Side-chain swaps in an antibody Fv against a Mycobacteriaceae transposase

The starting design is an antibody Fv that sits across strands and neighbouring loops of its target, a transposase from Mycobacteriaceae. All structures and binding outcomes here are computed, and none has been measured.

Target sequence: MTTTDERHEISQLAESGGWLHRDVDRVDVYQRGANRIRVVWQGADTISGATLYQDDIMTTYTRELATLNGWLKR

Starting design: VH: EVQLVQSGAEVKKPGSSVKVSCKASGGSLKYYIVSWVRQAPGQGLEWMGGIIPVLDMINYAQKFQGRVTITADESTSTAYMELSSLRSEDTAVYYCARDGDADTLSAIWGQGTLVTVSS VL: NFMLTQPHSVSESPGKTVTISCTRSSGSIGNHHVYWYQQRPGSAPTTVIYRGNKRPSGVPDRFSGSIDSSSNSASLTISGLKTEDEADYYCQSTEDNTIQEVFGGGTKLTVL

Binder residues carry the label VH or VL, and unlabelled residues belong to the target. Numbering runs sequentially along each chain and follows no antibody scheme.

In CDR-H1, VH Y31 hydrogen-bonds to D25 and rests against R26, V27 and V40. CDR-H2 lays nonpolar side chains over V27, R38, V40, S48, T51, M58 and Y61, while CDR-H3 reaches R26 and Q42. CDR-L2 meets Q42 and T46, and CDR-L3 follows the stretch from Y61 to E64. Each design is compared with the parent sequence, meaning the best one so far.

1. Q: VH D99, in CDR-H3, only grazes Q42. What does VH D99G do?

A: The design comes out behind in the prediction, and the parent sequence stays. The variant cannot be placed reliably on the target, so its contacts are unknown. Losing the acidic group or loosening the loop may be responsible.

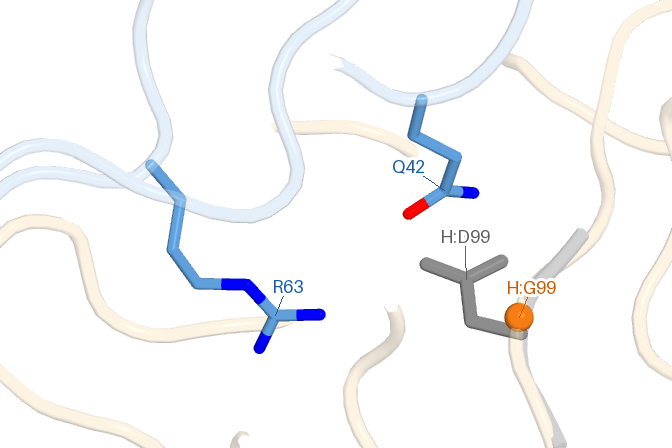
VH D99G is shown with Q42 and R63, with the old side chain in gray, the new residue in orange and target residues in blue. Throughout, dashed lines are the polar contacts of just the one model drawn; the text counts only contacts that most of the models share.

2. Q: VH M57, in CDR-H2, lies against M58 and Y61. How does VH M57V fare?

A: The modelled interface improves, and the swap is carried forward. Valine touches the same residues, so the contacts do not explain the gain. A short, branched side chain may give up less freedom on binding than flexible methionine does.

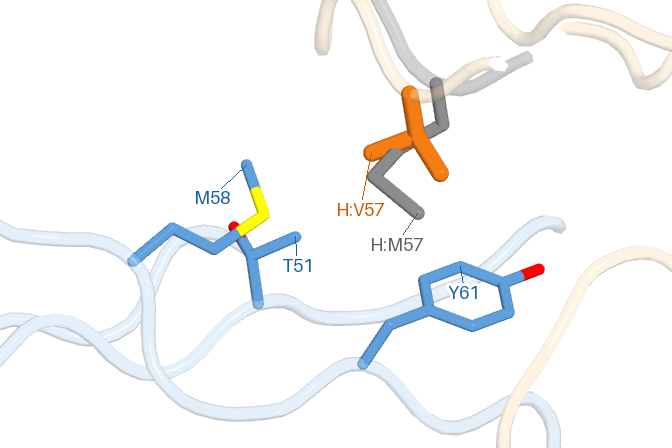
VH M57V is shown beside target residues T51, M58 and Y61.

3. Q: VL D96, in CDR-L3, hydrogen-bonds to T62 and to the backbones of R63 and E64, while lying against the similarly charged E64. What follows from VL D96W?

A: The prediction is about level, so the parent sequence is retained. Tryptophan keeps the backbone bond to R63 and the packing against E64, but lacks the other hydrogen bonds. Relief from charge repulsion may be offset by those losses or by the bulk of the ring.

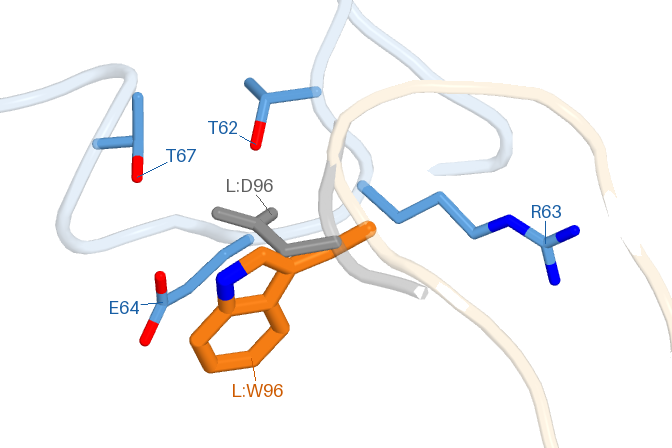
VL D96W appears with target residues T62, R63, E64 and T67.

4. Q: VH D99 still makes only faint contact with Q42. What happens with VH D99E, which lengthens the side chain by one carbon?

A: This design comes out ahead in the prediction and becomes the parent sequence. Glutamate hydrogen-bonds to S48. Elsewhere, the VH Y31 backbone bonds to Q42, VH Y32 settles against R26, and VL N97 bonds to T62. The extra reach probably brings the acidic group to polar partners that aspartate falls short of.

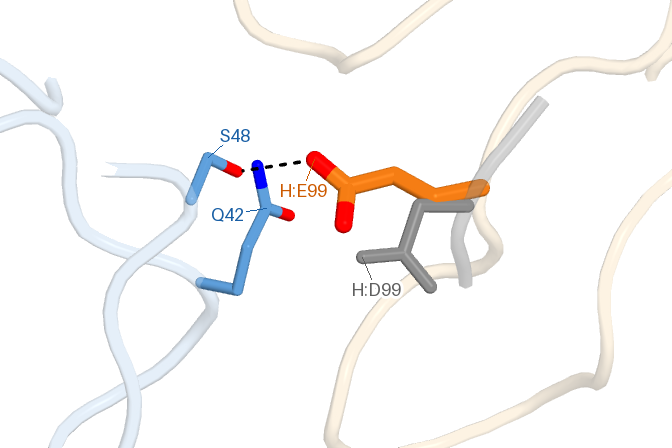
VH D99E is drawn with target residues Q42 and S48.

5. Q: VH G100, in CDR-H3, now just brushes Q42. How does VH G100P compare?

A: The swap improves the modelled interface and is kept. Proline also just brushes Q42, so no new contact accounts for the result. Its ring restricts the backbone and may hold the loop in a shape suited to the target.

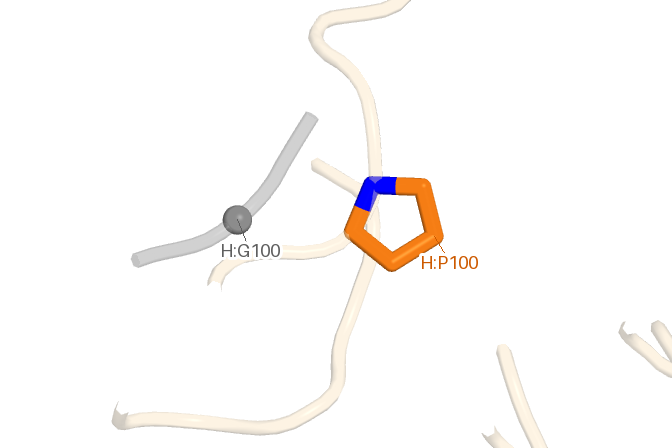
VH G100P is shown with no target residue near enough to be drawn.

6. Q: VH I33, in CDR-H1, lightly touches S48, Y61 and R63. What is the effect of VH I33Q?

A: The modelled interface deteriorates sharply, and isoleucine stays. Glutamine hydrogen-bonds to R63, as do the backbones of VL E95, VL T98 and VL I99. However, VL D96 and VL N97 lose their bonds to T62, and VH Y32 no longer rests against Q42. A polar group here seems to rearrange the surroundings of R63 at a cost the new bonds do not repay.

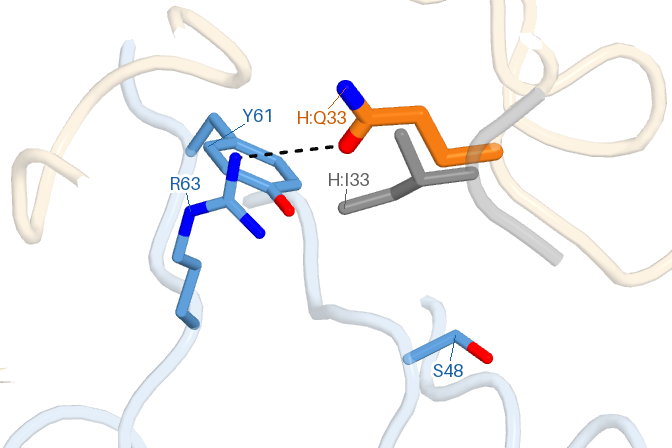
VH I33Q is shown among target residues S48, Y61 and R63.

7. Q: With VH I33 still in light contact with S48, Y61 and R63, what does VH I33P do?

A: It comes out far behind in the prediction and is dropped. Proline sits against S48, VH E99 trades its S48 bond for a salt bridge with R63, and the CDR-L3 bonds to T62 are again lost. Proline may distort the backbone or fail to fill the space as isoleucine does.

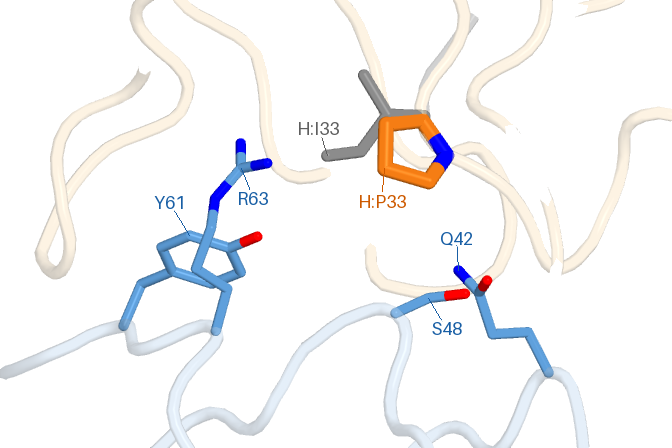
VH I33P appears with target residues Q42, S48, Y61 and R63.

8. Q: VL Y50, a framework residue, makes marginal contact with T46. How does VL Y50A turn out?

A: The modelled interface deteriorates, so tyrosine remains. Alanine has no consistent contact with the target, although neighbouring VL R51 gains a hydrogen bond to T46. The ring may support the nearby loops, a role its direct contacts would not reveal.

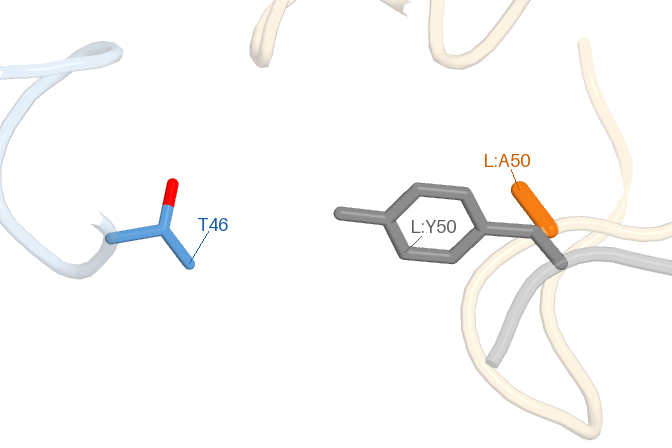
VL Y50A is drawn beside target residue T46.

9. Q: VH I33R puts a long, positive side chain where isoleucine skims S48, Y61 and R63. What is the result?

A: In the prediction this design falls far behind, leaving the parent sequence unchanged. Arginine lies against S48 and bonds to its backbone, but brings its charge close to R63. Among other shifts, VH Y31 loses its bonds to D25 and S48 and its packing against V40. Repulsion and crowding are plausible causes, and together with the glutamine and proline results they suggest a need for isoleucine's nonpolar shape.

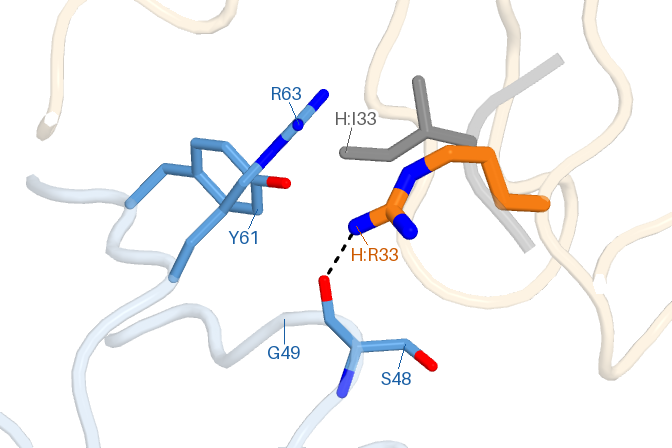
VH I33R is shown with target residues S48, G49, Y61 and R63.

10. Q: VL D96 now bonds through its backbone to T62 and R63, with its acidic side chain against E64. What does VL D96L bring?

A: The design comes out ahead in the prediction and is the new parent sequence. Leucine preserves those backbone bonds and the E64 packing without the repulsion. VH E99 gains a salt bridge with R63, although VL R51 now lies near that same positive charge, and some packing against T51, M58 and R63 is lost. Since tryptophan also removes the charge yet brings no gain, leucine's smaller size and retained T62 bond probably matter too.

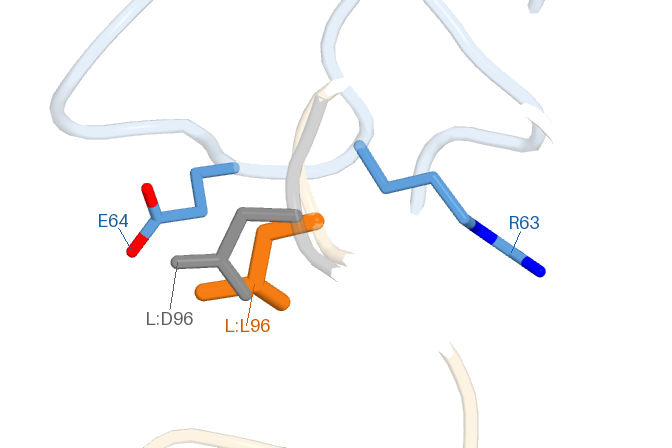
VL D96L appears beside target residues R63 and E64.

11. Q: VH Y31 hydrogen-bonds to D25, covers R26, V27 and V40, and bonds through its backbone to S48. How does VH Y31T fare?

A: The modelled interface is about as good as before, and the swap is not adopted. Threonine rests against R26 and V27 and makes a backbone bond to R26. VH Y32 loses its contacts with R26 and Q42, while VH I52 shifts from S48 to V40 and VH L55 picks up G49 and A50. This repacking by CDR-H2 may compensate for the missing ring.

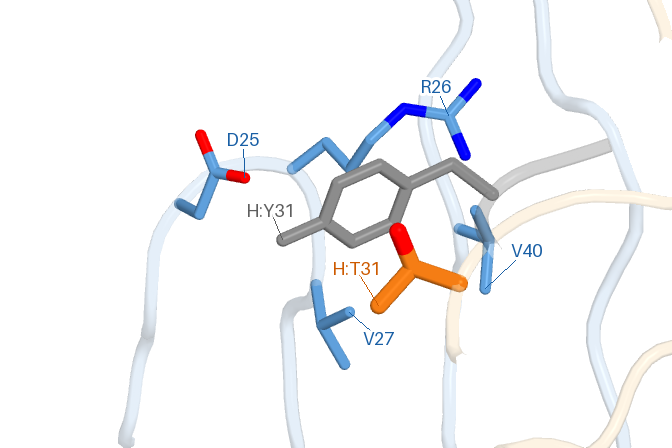
VH Y31T is drawn with target residues D25, R26, V27 and V40.

12. Q: VL N97, in CDR-L3, hydrogen-bonds to T62. What happens with VL N97S?

A: The modelled interface deteriorates greatly, and asparagine is retained. Serine loses the T62 bond and merely grazes Y61. Despite some new contacts elsewhere, VH E99 loses its links to Q42 and R63, and the VH A102 backbone releases Q42. Serine is probably too short to make a bond that helps position both chains.

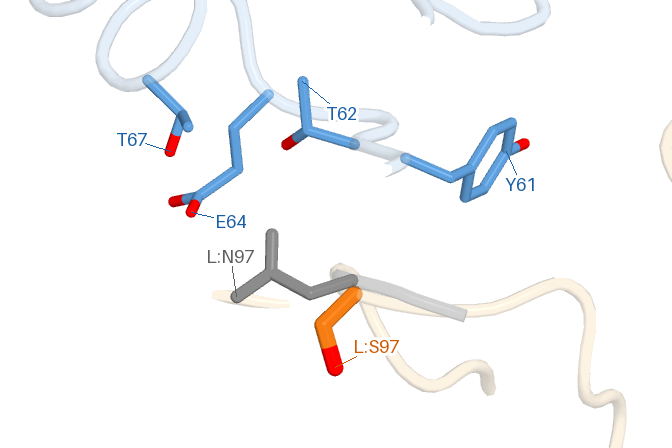
VL N97S is shown with target residues Y61, T62, E64 and T67.

13. Q: VH Y32, in CDR-H1, hydrogen-bonds to R26 and leans on Q42. What follows from VH Y32R?

A: The design lands far behind in the prediction and is set aside. Arginine keeps the Q42 packing and adds a hydrogen bond there, but the bond to R26 gives way to two positive charges close together. That repulsion is the likely cost.

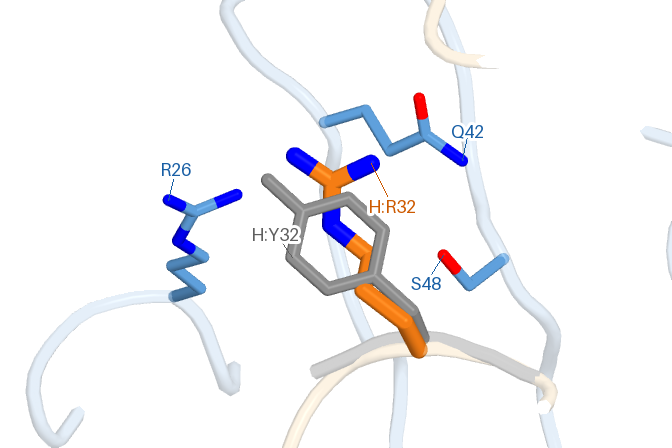
VH Y32R appears with target residues R26, Q42 and S48.

14. Q: VH I52, in CDR-H2, rests against S48 and Y61. How does VH I52L compare?

A: The prediction is essentially unchanged, and the parent sequence stands. Leucine keeps the packing against S48 but not Y61, while VH V57 regains M58. These small shifts between nonpolar contacts may cancel out.

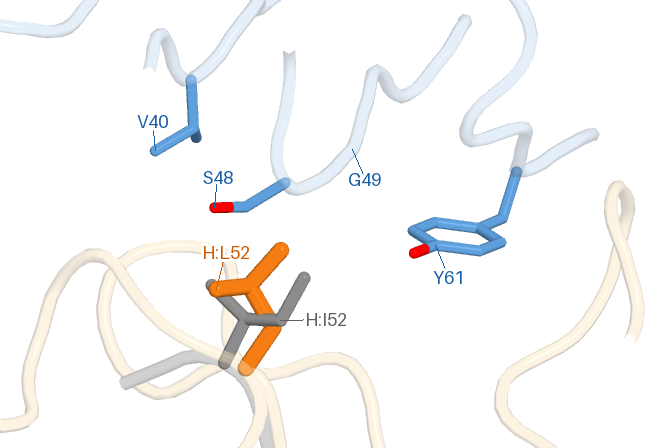
VH I52L is drawn among target residues V40, S48, G49 and Y61.

15. Q: VH E99 hydrogen-bonds to Q42 and S48 and forms a salt bridge with R63. What does VH E99R do?

A: It comes out far behind in the prediction, so glutamate stays. No dependable bound arrangement emerges from which to read contacts. Reversing the charge presumably replaces attraction to R63 with repulsion, in keeping with the preference for an acid over glycine here.

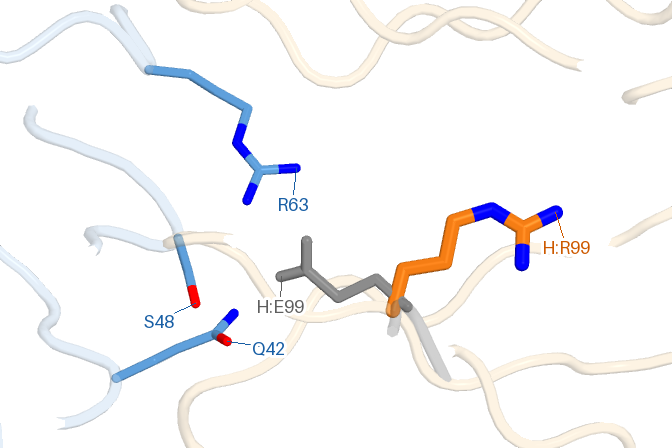
VH E99R is laid onto the parent sequence's pose, beside target residues Q42, S48 and R63.

The best design overall carries VH M57V + VH D99E + VH G100P + VL D96L. It comes out far ahead of the start in the prediction, and its interface is modelled with confidence.

Final design: VH: EVQLVQSGAEVKKPGSSVKVSCKASGGSLKYYIVSWVRQAPGQGLEWMGGIIPVLDVINYAQKFQGRVTITADESTSTAYMELSSLRSEDTAVYYCAREPDADTLSAIWGQGTLVTVSS VL: NFMLTQPHSVSESPGKTVTISCTRSSGSIGNHHVYWYQQRPGSAPTTVIYRGNKRPSGVPDRFSGSIDSSSNSASLTISGLKTEDEADYYCQSTELNTIQEVFGGGTKLTVL

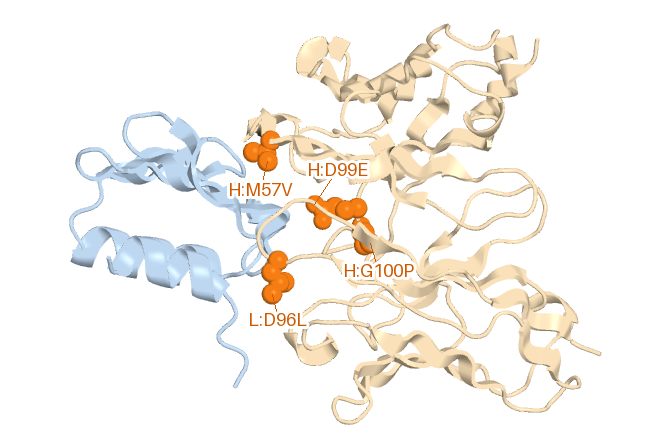
The whole final complex is shown with the target in pale blue, the binder in pale orange and the side chains that differ from the start as orange spheres.

Against this target, the predictions favor an acid at VH 99 long enough to reach Q42, S48 and R63, followed by proline at VH 100. Along T62 to E64, they favor a medium-sized nonpolar side chain at VL 96 that preserves the backbone bonds, and asparagine at VL 97 to bond with T62. Tyrosine suits VH 32, beside R26 and Q42. Isoleucine at VH 33 and tyrosine at VL 50 are preferred despite scant direct contact.

Nonpolar side chains at VH 52, VH 54, VH 55 and VL 99 cover the strands around V40 and Y61, and valine is favored over methionine at VH 57. There is some latitude here, since VH 52 accepts leucine and the well-connected VH 31 accepts threonine.

The predictions disfavor positive side chains at VH 32, VH 33 or VH 99, which face R26 or R63. They also argue against glutamine or proline at VH 33, and against trimming VH 99, VL 50 or VL 97 to a smaller residue.